# Tuning a minibinder against an archaeal DUF371 protein

The target is a DUF371 domain-containing protein from Archaea: MEYSFEATGHKNVLSKHKSTFEITTDDTLTLKGDCIIGLNSNVTLNDFPEELRQKIQSDDTKIELLLETPNASDRIIGYGSSELTLDHPSDMVCRKSTFTCSRTLMINADKAAIDLDNDLIKDLSNSTKLKVTIKVDD

The starting design is a 71-residue minibinder: GEEERLVRILRENPDGVLEDPEIAAELIEVFGKDKKSVLNALDGNYLDDDIIEKVERNWERIMEAYKKLLQ

Predicted complex (target, then binder):
Amino acid sequence: MEYSFEATGHKNVLSKHKSTFEITTDDTLTLKGDCIIGLNSNVTLNDFPEELRQKIQSDDTKIELLLETPNASDRIIGYGSSELTLDHPSDMVCRKSTFTCSRTLMINADKAAIDLDNDLIKDLSNSTKLKVTIKVDD
Amino acid sequence: GEEERLVRILRENPDGVLEDPEIAAELIEVFGKDKKSVLNALDGNYLDDDIIEKVERNWERIMEAYKKLLQ
Repeated sequence: MEYSFEATGHKNVLSKHKSTFEITTDDTLTLKGDCIIGLNSNVTLNDFPEELRQKIQSDDTKIELLLETPNASDRIIGYGSSELTLDHPSDMVCRKSTFTCSRTLMINADKAAIDLDNDLIKDLSNSTKLKVTIKVDD
Repeated sequence: GEEERLVRILRENPDGVLEDPEIAAELIEVFGKDKKSVLNALDGNYLDDDIIEKVERNWERIMEAYKKLLQ
């Protein structure tokens, strides 16, 4: 199963956070938010199709996240959890840790903001479009 | 402000919340006595998950330190 949505980079994208990266519906970013890589998302966690939500809300579900800009891409592997509520109104956070809250999309991710492809972040820091594709096995 | 100063202290000295009762008290006084509310506030201030998890795992120790300062 695949689901795609879009966001936009921002001149203040640093992508230096050691434990997470984040995509949000918010349209502003300061340099303090060094986990945020995508803004102006057209979807929230609540907008994900019900079948996808149920799979993400299950322990040990492998999640593949593909991030694409005009000149680069990166792939992140992480996992779902039965503790995920997927109900935050604006934020979607991928975590290397196992911490869960209403913002959490996946845990045990193999990459945080600081680990993302440098050419991807260069594009995002020039406010390019970001396409996000979520893939989970049936 | 008071919140921004505390966040900087926690980022620069992650173990301070366990080692200094005044930092533990400030955490509780600024963010509240409810564990979930404190953890959400740390996350919303972009602290690394290792700091959030340190507070989570040691919550009872942190609350005990705070209570001793009130005596």

The target site combines a loop at H17, K18 and S19, another running from K32 to I36, and a patch where the exposed ring of F99 lies near S97 and the positively charged R95 and R103. The binder meets it mainly with helices 3 and 4 and the loop between them.

Nothing here is measured: the structures and the binding outcomes are all predictions. Mutations are in the binder, and each variant is compared with the parent, the best design so far.

## E53K

Problem: What does reversing a charge on helix 4 do?

Solution: E53K is predicted to weaken binding sharply. E53 only grazes target S97, T98 and F99, while K53 holds no steady contact and the binder shifts position. Such light contacts hardly explain the loss, though extra positive charge may suit this arginine-bearing site poorly.

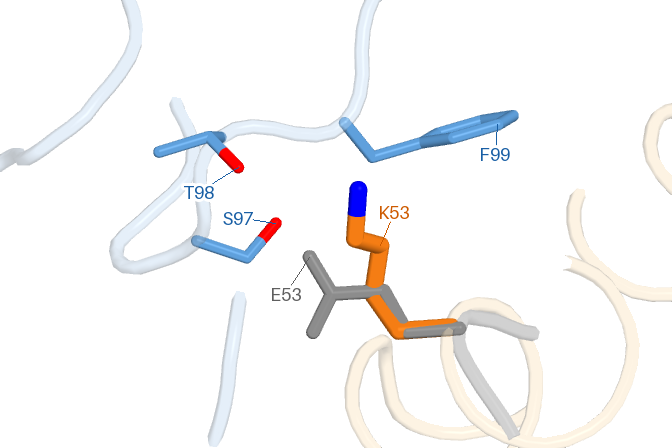
E53K near target S97, T98 and F99, with the old side chain gray, the new one orange and target residues blue. Dashes in these pictures mark polar contacts in a single prediction; the text follows the consensus of the predictions, so the two can differ.

## I23V/I52L/E53I

Problem: How does the design fare with aliphatic mutations on helices 2 and 4?

Solution: Predicted affinity rises, and this variant becomes the parent. L52 packs on target F99 as I52 did, and I53 now joins it. Binder E56 also reaches the ring as D43 leaves it, and D48 gains a hydrogen bond to target S19. Position 23 has no steady contact either way. Better hydrophobic cover for F99 is a plausible cause, but no single mutation can take the credit.

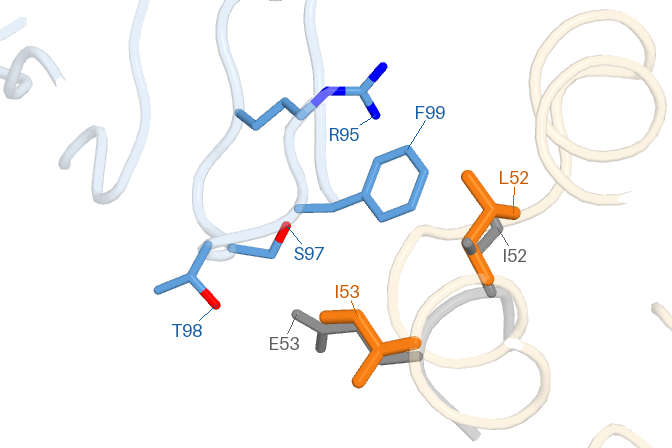
I52L and E53I with target R95, S97, T98 and F99.

## Y46G/R57K/K67E

Problem: What follows from a loop glycine plus two mutations on helix 4?

Solution: Predicted affinity falls steeply. Y46 packs against target K32, G33, C35 and I36, whereas glycine keeps only the backbone hydrogen bond to target H17. Binder D48 also loses its bond to target S19. Positions 57 and 67 make no steady contact, so the missing ring is the main suspect.

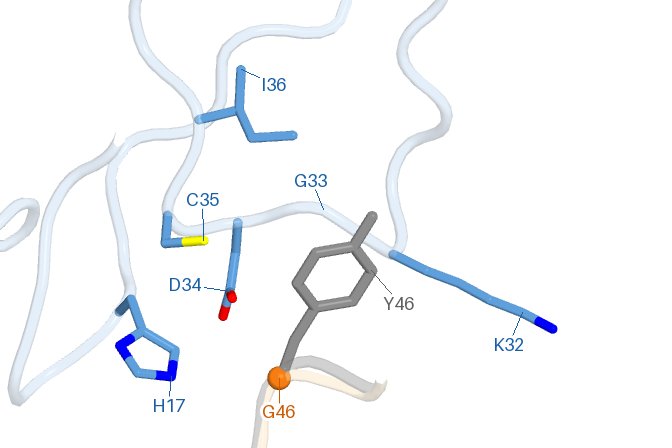
Y46G beside target H17 and the K32 to I36 loop.

## D43P

Problem: What happens with proline in helix 3?

Solution: D43P is predicted to weaken binding severely. D43 forms salt bridges with target R95 and R103, and the variant has no reliable bound model. Proline removes the charge and tends to disrupt helices, so either effect could be responsible.

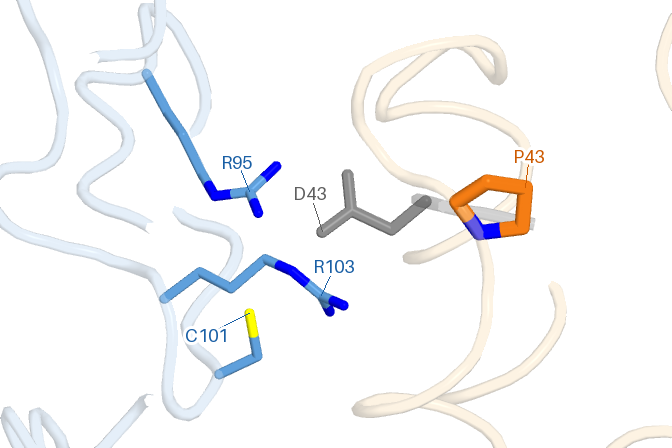
D43P with target R95, C101 and R103.

## D15N/G44K/A65G

Problem: How do mutations in a loop, helix 3 and helix 4 combine?

Solution: They are predicted to strengthen binding, and all three are carried forward. G44 merely brushes target R103, but K44 packs along it and forms a salt bridge with target D91. That probably outweighs the like charge of R103 and the loss of binder D48's bond to target S19. Positions 15 and 65 have no steady contact, though their effects are not separated out.

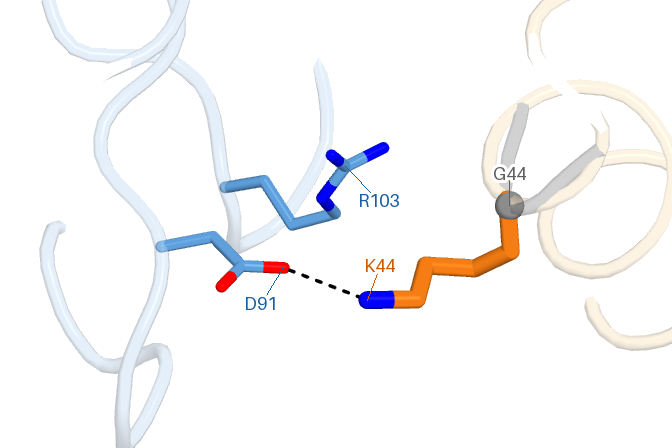
G44K with target D91 and R103.

## Y46G

Problem: What does this loop mutation do alone?

Solution: Y46G causes a large drop in predicted affinity. The backbone bond to target H17 survives, but packing on target K32, G33 and C35 disappears. With nothing else mutated, this points to the tyrosine side chain, whose broad ring can lie against the target loop.

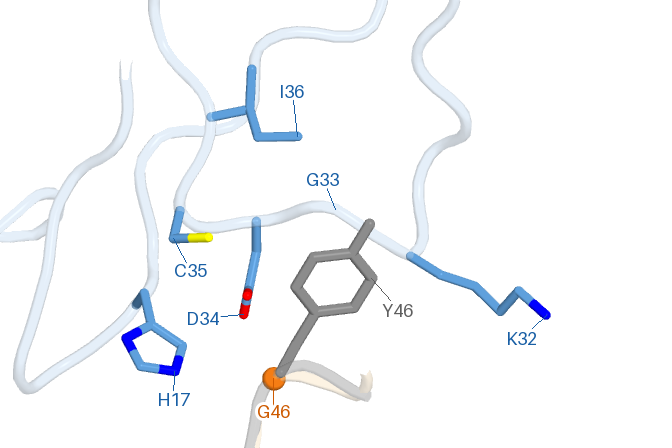
Y46G with target H17, K32, G33, C35 and their neighbors.

## E56Y

Problem: How does an aromatic residue fare at position 56 on helix 4?

Solution: Predicted affinity falls. E56 packs on target F99, while Y56 finds no steady partner, and binder D48 regaining its bond to target S19 does not make up the difference. The rigid ring may be unable to settle where the flexible glutamate does.

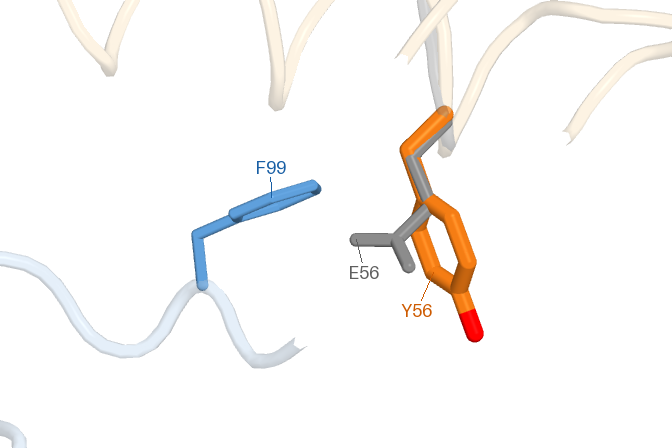
E56Y near target F99.

## D48E

Problem: What does lengthening an acidic loop residue by one carbon do?

Solution: D48E is predicted to strengthen binding and gives the new parent. In the previous parent, D48 only packs on target K18. E48 packs on target H17 and K18, hydrogen bonds to H17 and S19, and reaches the backbone of K18 and S19. Since the charge is unchanged, the gain likely comes from reach.

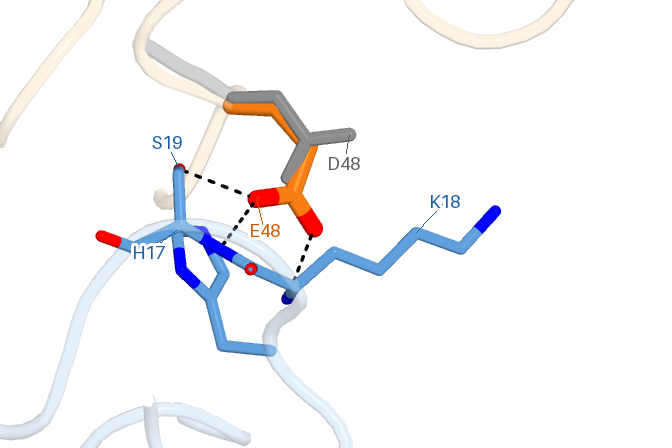
D48E with target H17, K18 and S19.

## D49S

Problem: What happens when serine replaces this aspartate on helix 4?

Solution: Predicted affinity plunges. D49 forms a salt bridge with target R95, a hydrogen bond to target S97 and a backbone bond to target S19, packing on both serines. With S49, no dependable pose emerges. Serine is shorter and neutral, so it probably cannot tie these parts of the site together.

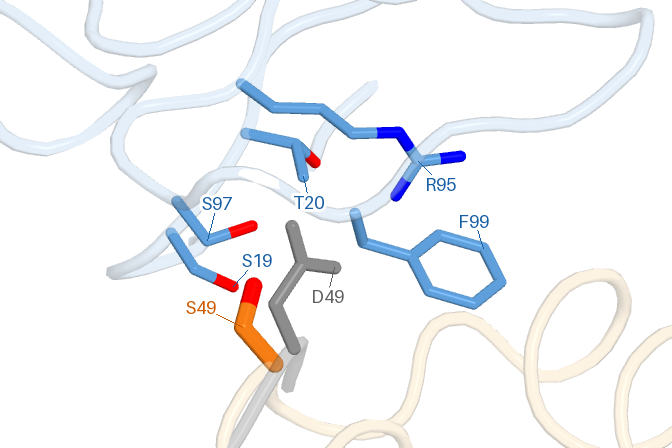
D49S laid onto the parent's pose, with target S19, T20, R95, S97 and F99.

## Y46G/L47I/M63I

Problem: How does the loop glycine fare alongside two isoleucines?

Solution: The variant is predicted to bind far more weakly. G46 again gives up packing on the target's K32 to I36 loop, and binder E48 loses part of its hold on target H17 and K18. Position 47 still only skims H17, and 63 has no steady contact. Y46G alone could account for the result.

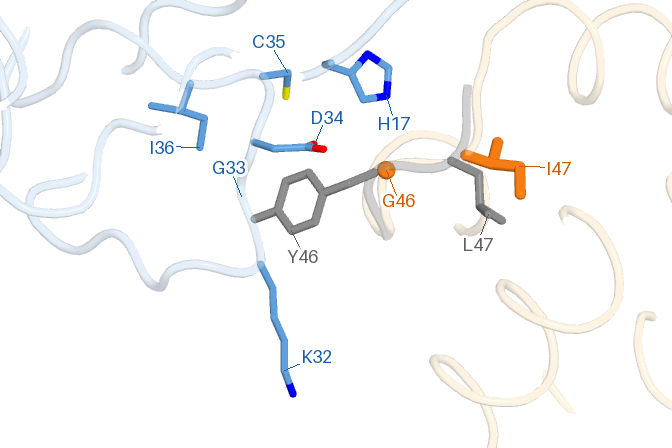
Y46G and L47I with target H17 and K32 to I36.

## Y46G/K67E/K68R

Problem: What if Y46G comes with mutations near the C-terminus?

Solution: Again, predicted affinity falls a long way. Positions 67 and 68 make no steady contact, and new packing of binder E4 on target K32 does not replace the ring. Binder E48 loses contacts with target H17 and the K18 backbone, hinting that Y46 also helps position its own loop.

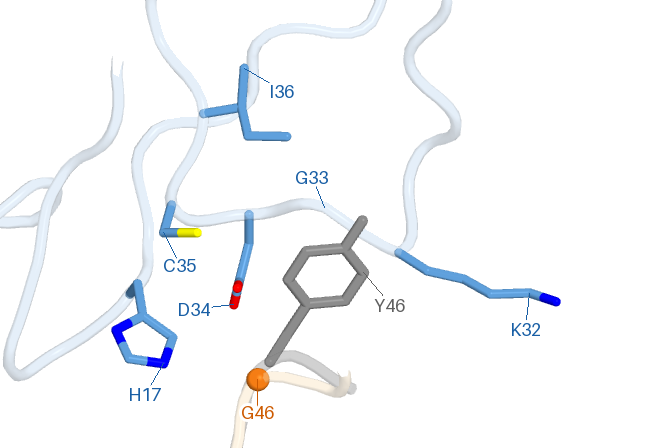
Y46G facing target H17 and the K32 to I36 loop.

## Y46N/E48Q/E56L

Problem: What do two loop amides and a leucine on helix 4 do?

Solution: Together they are predicted to weaken binding. N46 keeps the backbone bond to target H17 and trades ring packing for a hydrogen bond to the target K32 backbone. Q48 retains most of glutamate's contacts but not its hydrogen bond to H17, and L56 still packs on target F99. The loss is milder than with G46, perhaps because asparagine still engages the target loop.

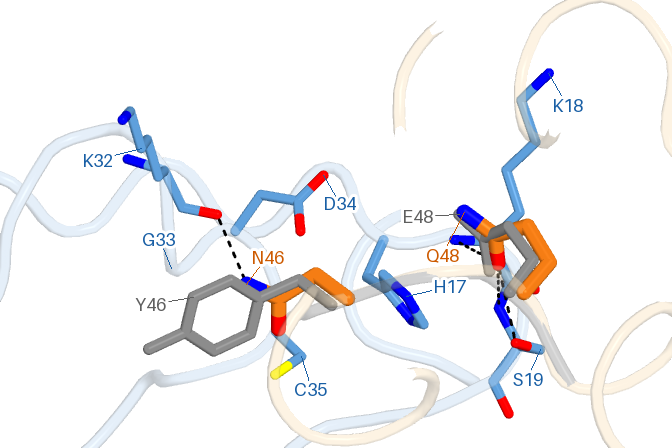
Y46N and E48Q with target H17 to S19 and K32 to C35.

## K44G/E48D/E56D

Problem: How does the design respond to shorter residues at three positions?

Solution: Predicted affinity declines. G44 loses the salt bridge to target D91, and D56 scarcely reaches target F99. D48 hydrogen bonds to target H17 and S19 and forms a salt bridge with K18, but lacks glutamate's bonds to the target backbone. Reduced reach could matter at all three positions.

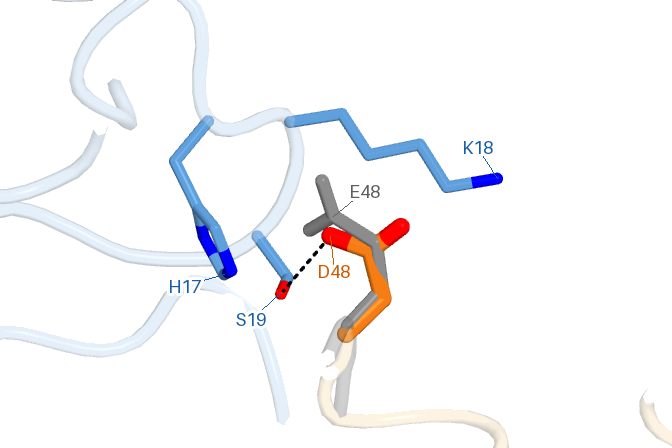
E48D with target H17, K18 and S19.

## D43N/E48D/L52N

Problem: What follows from asparagines on helices 3 and 4, plus a loop aspartate?

Solution: Binding is predicted to be much weaker, and the model cannot place the binder with confidence. N43 lacks the charge that pairs with target R95 and R103, and polar N52 seems a poor partner for target F99. Earlier parents dock with D48, so the asparagines are the likelier causes.

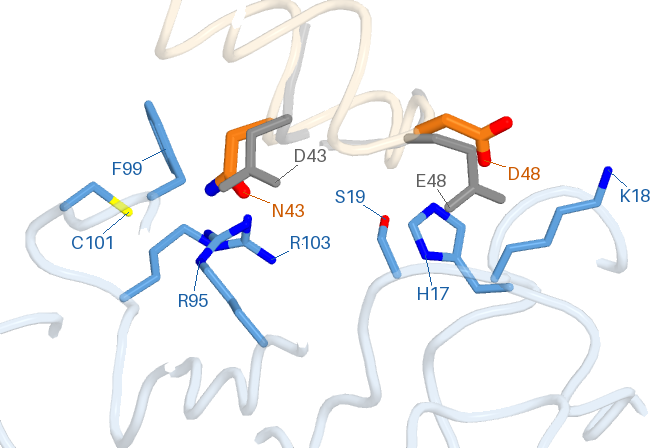
D43N and E48D laid onto the parent's pose, with target H17 to S19, R95, F99 and R103.

## Y46L/L47S/L52Y

Problem: What happens when tyrosine and leucine trade places and position 47 becomes serine?

Solution: Predicted affinity drops heavily, leaving no trustworthy pose. Leucine may not match the flat Y46 ring against target K32 to I36, and Y52 may crowd target F99. The share of each mutation, including L47S, is unresolved.

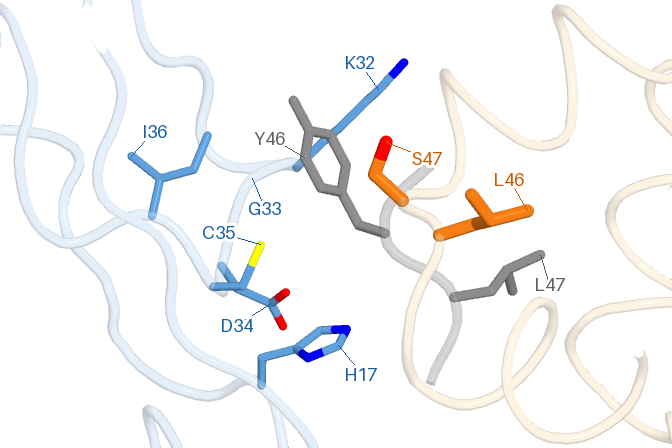
Y46L and L47S laid onto the parent's pose, with target H17 and K32 to I36.

## L39V/D49S/L52I

Problem: How does D49S fare with two aliphatic swaps on helices 3 and 4?

Solution: This variant is predicted to weaken binding greatly, and its placement is uncertain. Binder L39 and L52 both pack on target F99 in the parent, but D49S has this effect by itself, so we learn little about the swaps.

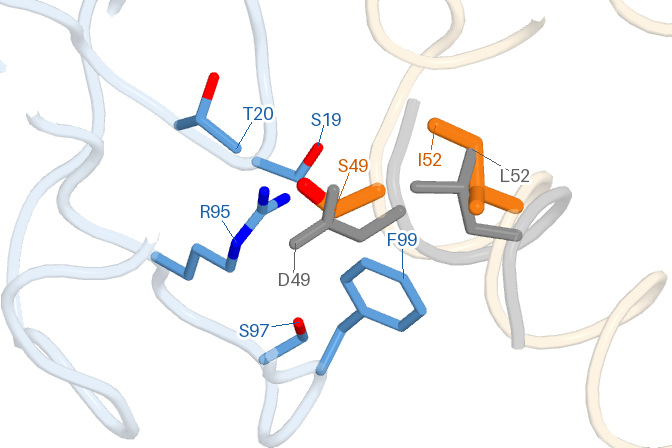
D49S and L52I laid onto the parent's pose, with target S19, R95, S97 and F99.

## L47S/D49L/E56V

Problem: What do a loop serine and two hydrophobic residues on helix 4 do?

Solution: Predicted affinity falls sharply, with no convincing bound model. Leucine at 49 can neither pair with target R95 nor hydrogen bond to the S97 side chain. That fits the D49S result, although the other mutations may contribute.

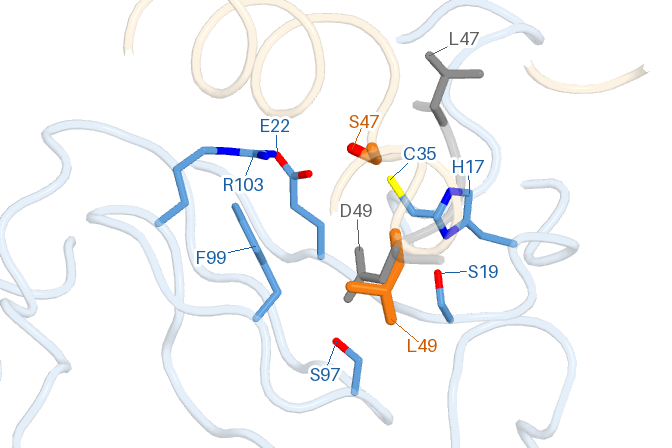
D49L and L47S laid onto the parent's pose, with target H17, S19, S97, F99 and R103.

## E4K/Y46G/E56A

Problem: What if a charge reversal on helix 1 joins two side-chain truncations?

Solution: A large loss of binding is predicted. The mutations remove E4's salt bridge with target K32, the Y46 ring and the E56 side chain that packs on target F99. Other Y46G variants still dock, while this one has no reliable pose, suggesting that E4K, E56A or both add to the damage.

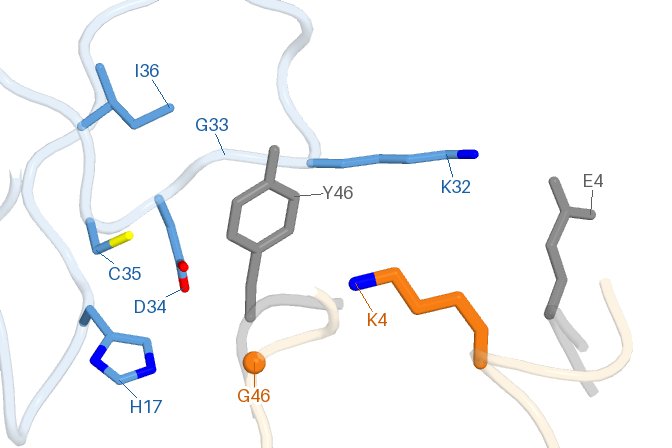
Y46G and E4K with target H17 and K32 to I36.

## What this target wants

The best design is the D48E variant, carrying D15N/I23V/G44K/D48E/I52L/E53I/A65G: GEEERLVRILRENPNGVLEDPEVAAELIEVFGKDKKSVLNALDKNYLEDDILIKVERNWERIMEGYKKLLQ

It is predicted to bind far more strongly than the start, and its interface is modelled with confidence.

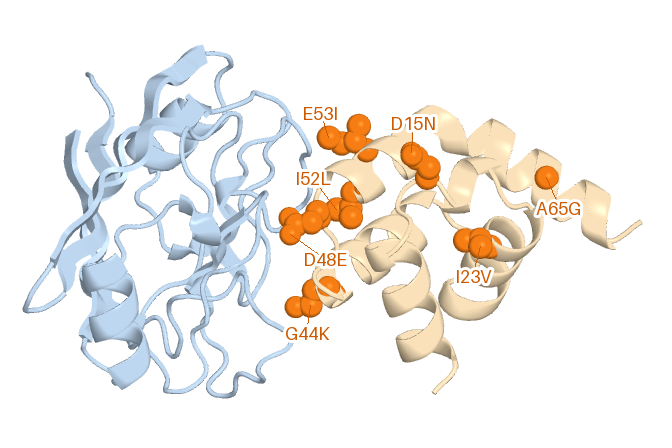
The final complex, with the target pale blue, the binder pale orange and side chains that differ from the start as orange spheres.

The predictions favor aspartates at binder positions 43 and 49, facing target R95 and R103, and tyrosine at 46, lying on the target's K32 to I36 loop. At 48 they favor glutamate, long enough to reach the target backbone at K18 and S19.

Target F99 is covered by aliphatic side chains at binder positions 39, 52 and 53, along with E56. Binder K44 and E4 pair with target D91 and K32, although the support for these and for the aliphatic residues comes mostly from combined mutations.

The predictions argue against proline at 43, glycine at 46, losing the acid at 49, lysine at 53 and tyrosine at 56.